A tryptophan on the surface of this target, a DUF3757 domain-containing protein from Xanthomonas, lay along the path of a 71-residue minibinder. The starting design set two helices against the target, ran a loop past that tryptophan, and ended in a strand paired with the target's N-terminal strand.

Target sequence: MHSVRIAKSKSVEGDTYTTSPTSNGNPWIGVNPPEANDVEPRDLNFTSVSIVNDQHLIACDYAGPGLSGLRMSLKLKKTAQPVGASWVQDPNLSNVLTCTDKDRKRCAFKL

Starting binder: MTAADYRREIKALKEEAKTNPEARRRYIRAKRQLTDYVAAKNAAPSNNLSPLEKTDDGYLVYRAPSSLEFQ

The predicted pose of the binder on its target:
């Protein structure tokens, strides 16, 4: 199992989730603003990975019941390259590749 | 667009998103775009990826975290 430790804090943008400082790099960051529905982390399950080309991000999406969900995004030095056949171009966002395969081995990427 | 723009869109769509699939898609997208906006402001290169993992056919790759462990 590959899991990531997340700390919750408050910021001007709302509830902010960051990976624990265990490295010299950028944290994974997620934001749930006060205008949105509440998020219960225990109810979240992985749903997708996205490569956001123009912003040099890798993003992981987690969903819960109803409208509940959280994206955790990581700023990279360069755009990640998809690995595996399950990556597709987002139908609405031309600079985004997305992988929704429940077998996360098929949603891999390299730098 | 800025964080304020995305938050305004989230607020405007929240109630309609409960029943309208198009509004729900836009609501979720705006929440994701807000996260991406905040994350993109980081300046330092990231080293906060999983260790490299070997695929069944021998290549080295990164994979997304399987779950979140909240403190």
């Amino acid at each position: 199992m590959h899991s990531v430790r997340i700390a919750k804090s408050k910021s001007v943008e709302g509830d902010t989730y960051t990976t624990s400082p265990t490295s010299n790099g950028n944290p994974w960051i997620g934001v749930n603003p006060p205008e949105a529905n509440d998020v219960e982390p225990r109810d979240l399950n992985f749903t997708s990975v996205s490569i956001v080309n123009d912003q040099h991000l890798i993003a992981c999406d987690y969903a819960g019941p109803g409208l509940s969900g959280l994206r955790m995004s990581l700023k990279l030095k360069k755009t990640a390259q998809p690995v595996g056949a399950s990556w597709v171009q987002d139908p609405n966002l031309s600079n985004v590749l997305t992988c929704t395969d429940k077998d996360r081995k098929r949603c891999a990427f390299k730098l | 667009m800025t964080a304020a723009d995305y938050r305004r869109e989230i607020k405007a769509l929240k109630e309609e998103a409960k029943t309208n699939p198009e509004a729900r898609r836009r609501y979720i997208r705006a929440k994701r775009q807000l996260t991406d906006y905040v994350a993109a402001k980081n300046a330092a290169p990231s080293n906060n990826l999983s260790p490299l993992e070997k695929t069944d056919d021998g290549y080295l790759v990164y994979r997304a975290p399987s779950s979140l462990e909240f403190q």

Every structure here was predicted and every binding outcome inferred from those predictions, with nothing measured. Each variant was made from the current lead, the best design up to that point.

## N48G and S67A

In the N48G and S67A variant, the binder's predicted hold on the target was about unchanged. Loop residue Asn48 had hydrogen-bonded to the target's Thr19, Asn26 and Trp28, whereas glycine only grazed target Leu74. Those bonds seemed dispensable in this pose. Position 67 bonded to target Val4 through its backbone, which alanine could also do. The starting design stayed.

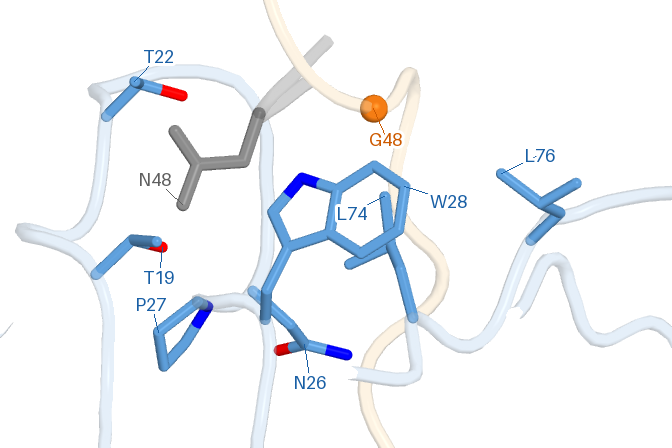
N48G near target Thr19, Asn26 and Trp28, with the old side chain gray, the new one orange and target residues blue. In every panel, a dashed line is a polar contact in that particular model; the description keeps to bonds found in a majority of the models.

## L49M and E53F

With L49M and E53F, the binder was predicted to bind about as strongly as the current lead. Loop residue Leu49 had rested against the target's Trp28, Leu74, Leu76, Phe109 and Leu111, and methionine kept only the aromatic partners. New packing by binder Tyr59 may have compensated. Position 53 had no steady contact either way, and neither substitution was kept.

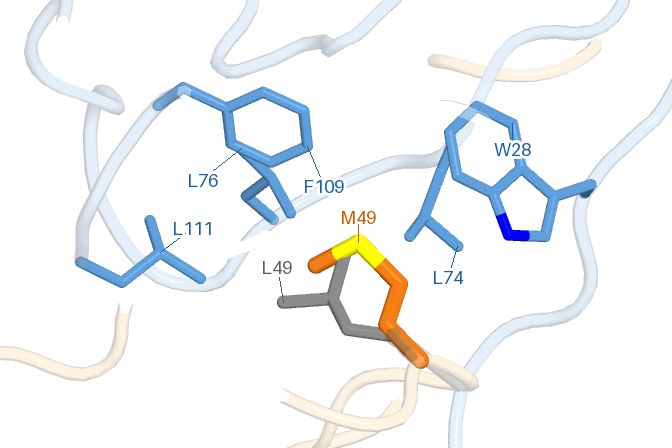
L49M among target Trp28, Leu74, Leu76, Phe109 and Leu111.

## N47D and P51L

The binder bearing N47D and P51L was predicted to stick better than the current lead, and replaced it. Neither loop position had made steady contact before. Now Asp47 formed a salt bridge with target Lys77, and Leu51 lay against target Thr19 and Trp28, although binder Leu49 lost some packing. The charge pair, the added hydrophobic contact or both could explain the gain.

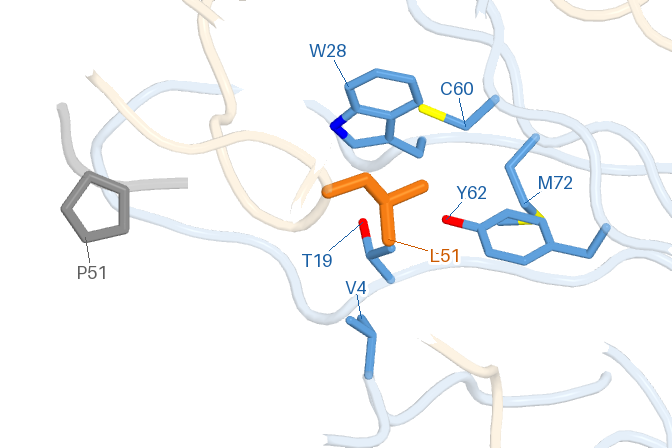
P51L near target Thr19, Trp28 and Met72, with the old binder laid onto the new pose.

## R29I and L34A

Applied to the current lead, R29I and L34A disfavored predicted binding and were dropped. In the second helix, Leu34 had covered target Val31 and Pro33, but the shorter alanine reached only Pro33. Binder Arg7 also lost its salt bridge to target Glu13. Position 29 hardly met the target in either form, making the lost leucine the likelier cause.

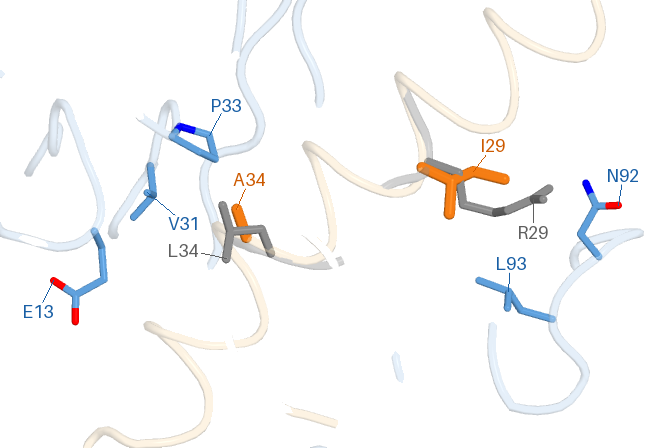
L34A and R29I with target Val31, Pro33 and Asn92.

## L34I and L60R

The modelled interaction of the L34I and L60R variant lost a great deal of strength, so the lead stood. Isoleucine, which branches closer to the backbone than leucine, kept target Val31 but traded Pro33 for Glu13. Binder Arg7 lost its links to target Val12, Glu13 and Pro33. Arg60, in the second strand, gained a backbone hydrogen bond to target Leu111. Disturbed helix packing was a plausible cause, though Arg60 could not be cleared.

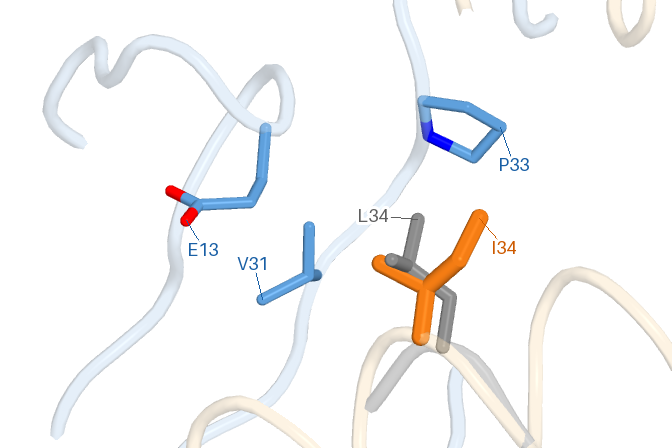
L34I beside target Glu13, Val31 and Pro33.

## A40M and Y62P

In the A40M and Y62P variant, the binder's predicted hold was stronger, and both substitutions were carried forward. At the end of the second helix, Ala40 had touched target Gln55 and made a backbone hydrogen bond to Lys75. The longer methionine packed against both and reached Leu57.

The binder's Tyr62, although in contact in the starting design, had no steady partner in the current lead. Proline settled against target Phe46, Val49 and Cys60, with a backbone hydrogen bond to Arg104. Both positions added nonpolar contact, so neither could take sole credit.

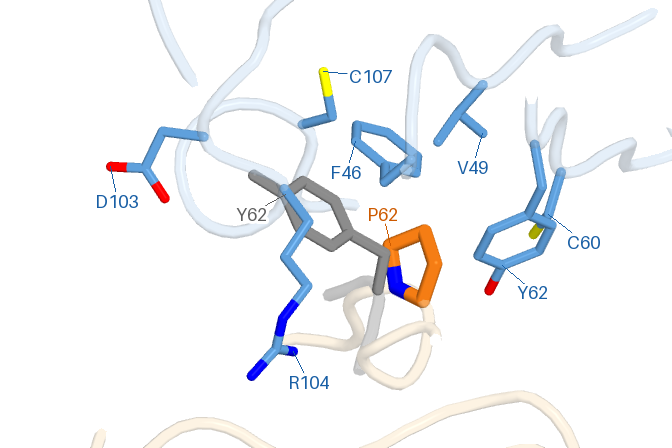
Y62P with target Phe46, Val49, Cys60 and Arg104.

## K14L and N48V

With K14L and N48V, the binder was predicted to bind more weakly than the current lead, and the pair was discarded. In the first helix, leucine could not reproduce the hydrogen bond from Lys14 to the backbone of target Glu35. Val48 gained packing with target Leu74 and Leu111 but lost the asparagine's bonds to Ser20 and Asn26. Since glycine had been tolerated at 48 earlier, valine's branched shape or the change at 14 may have mattered more than those bonds.

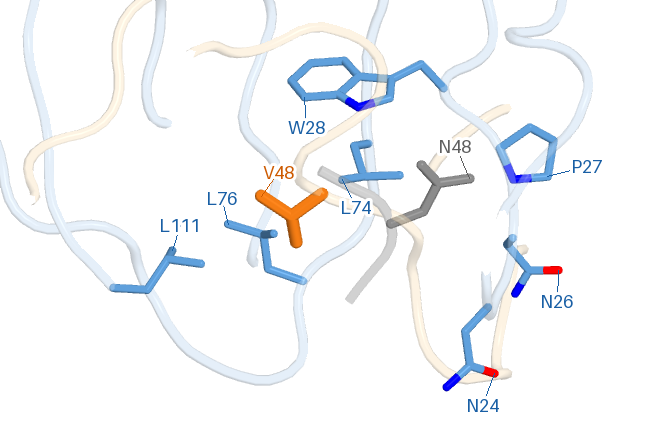
N48V among target Asn26, Trp28, Leu74 and Leu111.

## T35W and S46D

The binder bearing T35W and S46D was predicted to stick far worse and was not kept. Thr35, in the second helix, had hydrogen-bonded to the backbone of target Val31. Tryptophan gave up that bond and spread over Ile29, Gly30 and Val31, while binder Arg7 lost contact with target Val12 and Pro33. In the loop, Asp46 kept the serine's hydrogen bonds but left target Leu74. A bulky ring displacing the helices, or a charge in a snug loop site, could have been responsible.

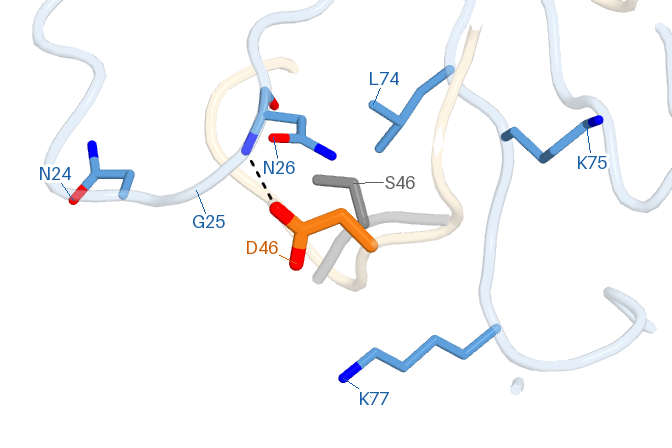
S46D near target Gly25, Asn26, Leu74 and Lys75.

## N48D and P62A

Applied to the current lead, N48D and P62A were roughly neutral for predicted binding and were not adopted. Asp48 exchanged hydrogen bonds with target Ser20 and Asn26 for bonding to Thr19. Ala62 lost target Val49 but retained Phe46, Cys60 and the backbone bond to Arg104, suggesting that a small nonpolar residue could serve there without proline's ring.

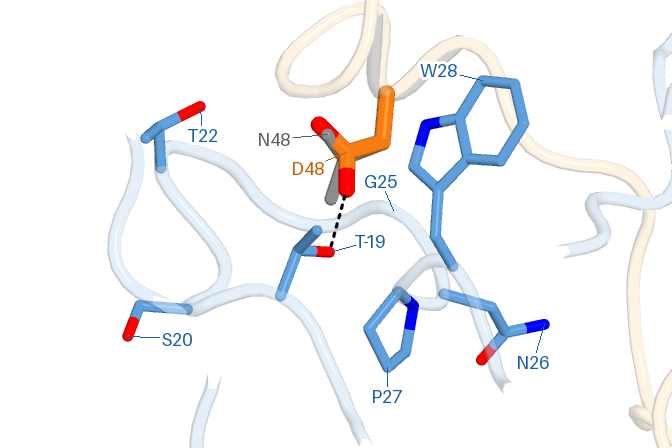
N48D with target Thr19, Ser20, Asn26 and Trp28.

## K18T and Y27H

The modelled interaction of the K18T and Y27H variant kept about the strength of the current lead, which stayed in place. In the second helix, Tyr27 had hydrogen-bonded to target Asn37 and leaned on Leu67. Histidine kept only the Leu67 contact, so the bonds appeared to add little. Position 18 merely brushed target Leu67 before and after.

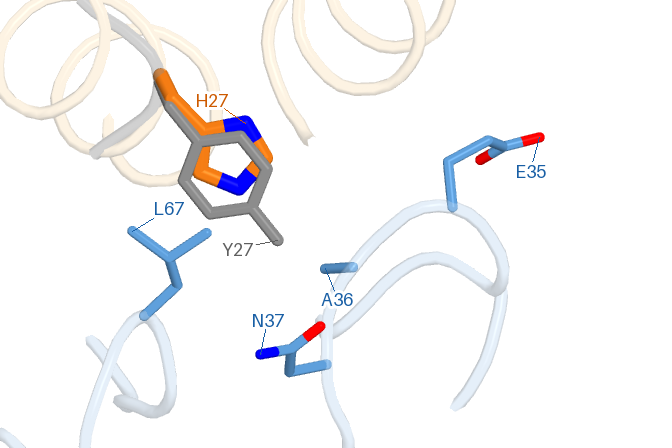
Y27H near target Asn37 and Leu67.

## Y27I and L52Q

In the Y27I and L52Q variant, the predicted hold was weaker, and both were dropped. Ile27 lost the same bonds to target Asn37 that histidine had shed harmlessly. Gln52, in the first strand, still touched target Trp28 and Phe109, but a polar amide generally suits such a surface less well than leucine. That cast suspicion on L52Q, although the helices also changed contacts, with binder Arg7 losing its bridge to target Glu13.

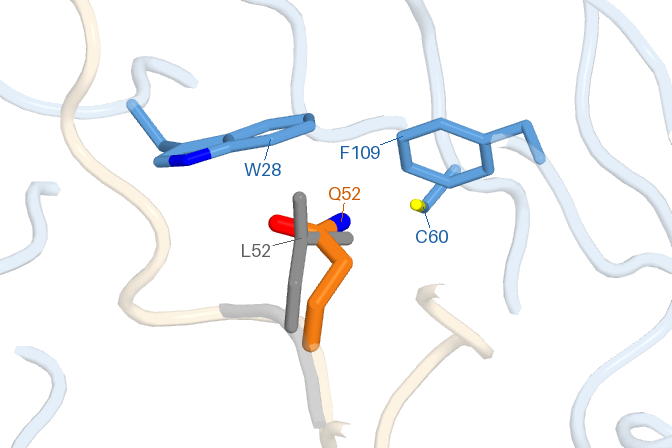
L52Q with target Trp28, Cys60 and Phe109.

## R24Y and A64E

With R24Y and A64E, the binder was expected to bind about as strongly as the current lead, which was retained. Tyr24, in the second helix, stayed against target Leu67 without the arginine's hydrogen bond to Gly66. Loop residue Glu64 touched target Arg104 as alanine had, but the opposite charges formed no salt bridge.

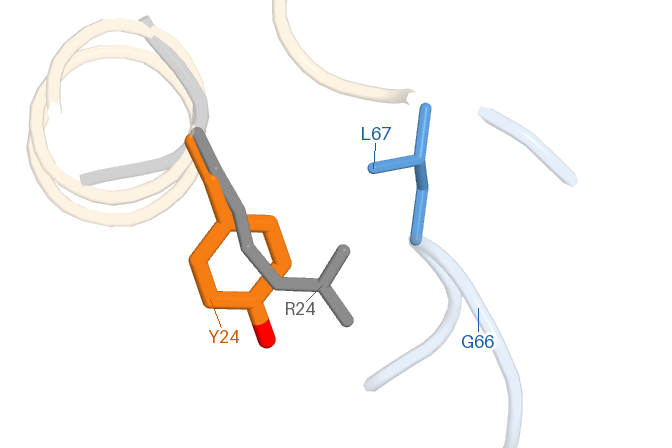
R24Y beside target Gly66 and Leu67.

## L51H and E53N

The binder bearing L51H and E53N was predicted to stick worse and was set aside. In the current lead, Leu51 nestled among target Trp28, Cys60 and Met72. Histidine kept these partners and added a hydrogen bond to target Tyr62, but placed a polar ring in hydrophobic surroundings. Asn53 lost the salt bridge that Glu53 now made with target Arg104, a contact absent when E53F was tolerated. Either change could account for the decline.

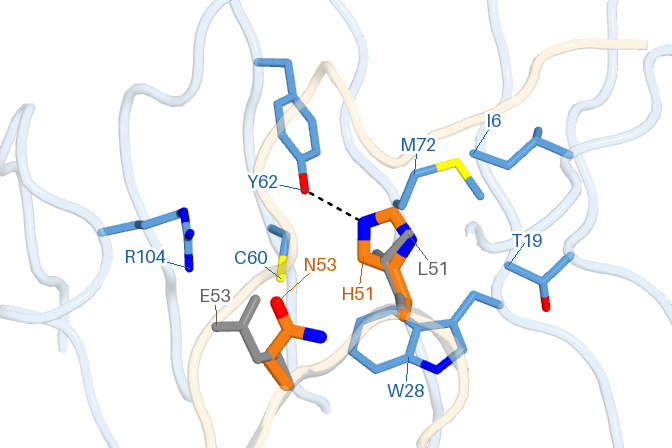
L51H and E53N with target Trp28, Tyr62, Met72 and Arg104.

## R7K and Q71W

Applied to the current lead, R7K and Q71W made little difference to predicted binding and were not kept. Lys7, in the first helix, preserved the bond to target Val12 and the salt bridge to Glu13, though not the bridge to Glu35. At the binder's C-terminus, tryptophan packed against target Arg5 instead of Ala7 and maintained backbone pairing with Ile6.

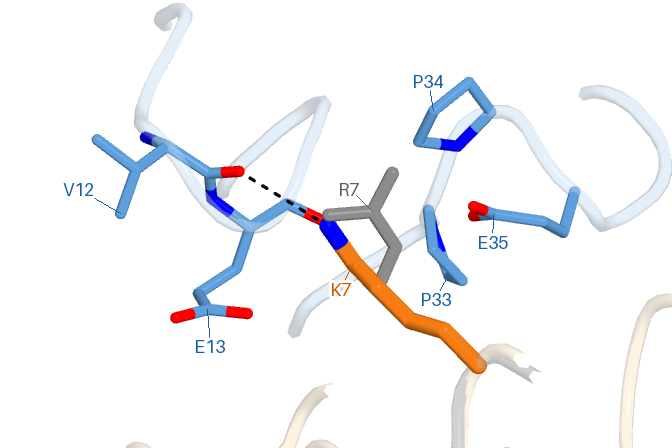
R7K among target Val12, Glu13, Pro33 and Glu35.

## S46Y and Q71E

The modelled interaction of the S46Y and Q71E variant was far weaker, so the lead was unchanged. Ser46 had linked two stretches of the target, bonding to the backbones of Asn26 and Lys75. Tyrosine lost Leu74 and Lys75 and lay along Asn24 to Asn26, while binder Pro45 lost its packing against target Lys75 and Lys77. Glu71 kept the glutamine's contacts, leaving bulk at 46 as the likelier problem.

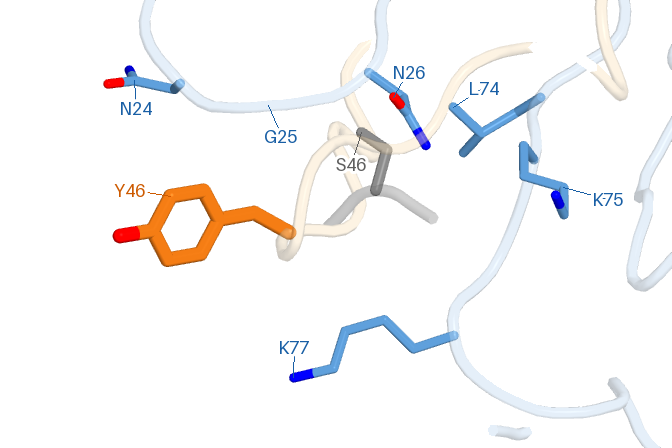
S46Y near target Asn24, Gly25, Asn26 and Lys75.

## K14N and N42S

In the K14N and N42S variant, the predicted hold was about the same, and neither was carried forward. Asn14 preserved the hydrogen bond to the backbone of target Glu35, which leucine had lost, consistent with a preference for a hydrogen-bond donor there. Loop position 42 remained at the fringe of the interface.

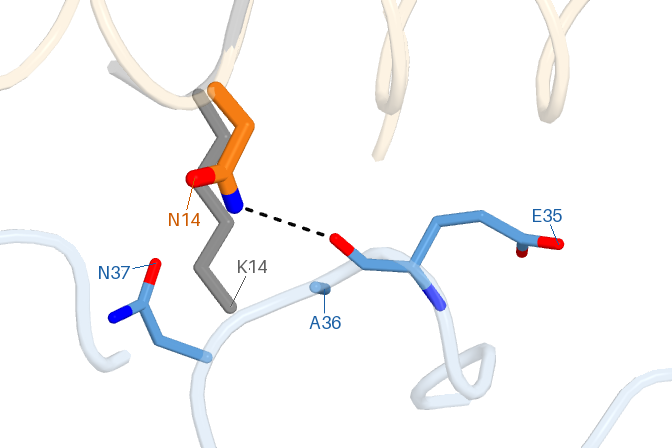
K14N beside target Glu35, Ala36 and Asn37.

## M40F and L68I

With M40F and L68I, the binder was predicted to bind about as strongly as the current lead and did not replace it. Phe40 kept target Gln55 and Lys75, lost Leu57 and regained the backbone bond to Lys75. In the last strand, Ile68 met target Ile6 and Tyr62 just as leucine had. Both sites seemed to accept another hydrophobic shape.

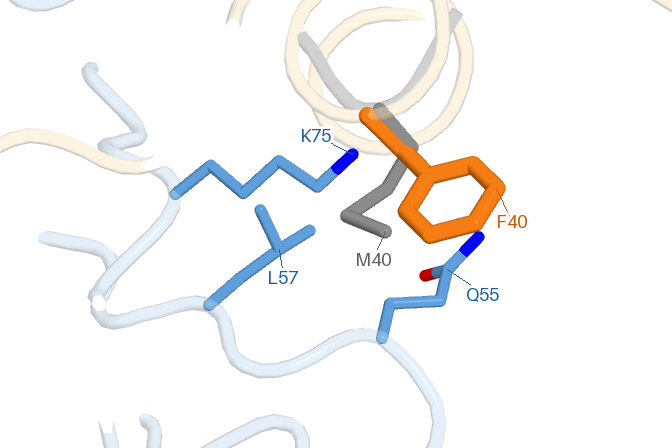
M40F with target Gln55, Leu57 and Lys75.

## What the predictions favor

The best design carried A40M, N47D, P51L and Y62P. It was predicted to bind far better than the start, with a confidently modelled interface.

Final binder: MTAADYRREIKALKEEAKTNPEARRRYIRAKRQLTDYVAMKNAAPSDNLSLLEKTDDGYLVPRAPSSLEFQ

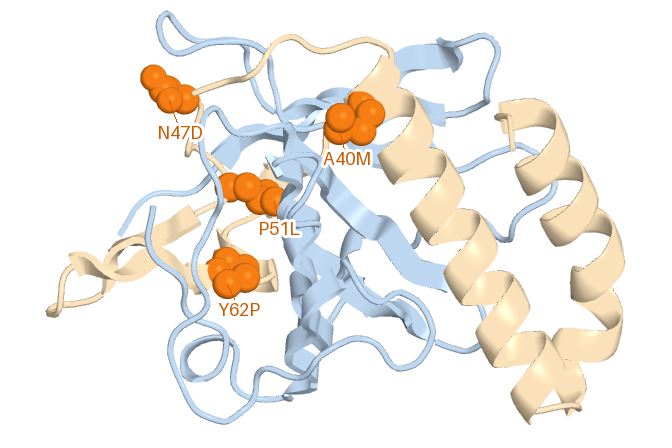
The final complex, with the target pale blue, the binder pale orange and the side chains from A40M, N47D, P51L and Y62P as orange spheres.

Because substitutions always came in pairs, the preferences of single positions remain inferences. The predictions favor hydrophobic residues at binder positions 51 and 52, covering target Trp28 and its neighbors Cys60, Met72 and Phe109. They also favor a compact nonpolar residue at 62 against target Phe46, and a larger one at 40 against Gln55 and Lys75. Acidic residues at 47 and 53 complement target Lys77 and Arg104.

On the helices, the favored arrangement has leucine at 34 over target Val31 and Pro33, a positive charge at 7 facing Glu13, and a hydrogen-bond donor at 14. The binder's tail pairs with target Val4 and Ile6 through its backbone and allows some side-chain variety.

The changes to avoid are those seen in variants with weaker predicted binding: bulk or negative charge at 46, tryptophan at 35, a shortened or rebranched side chain at 34, and polar residues at 51 or 52. Several of those variants gained contacts, which suggests that this target wants side chains of matching size and polarity more than it wants extra points of contact.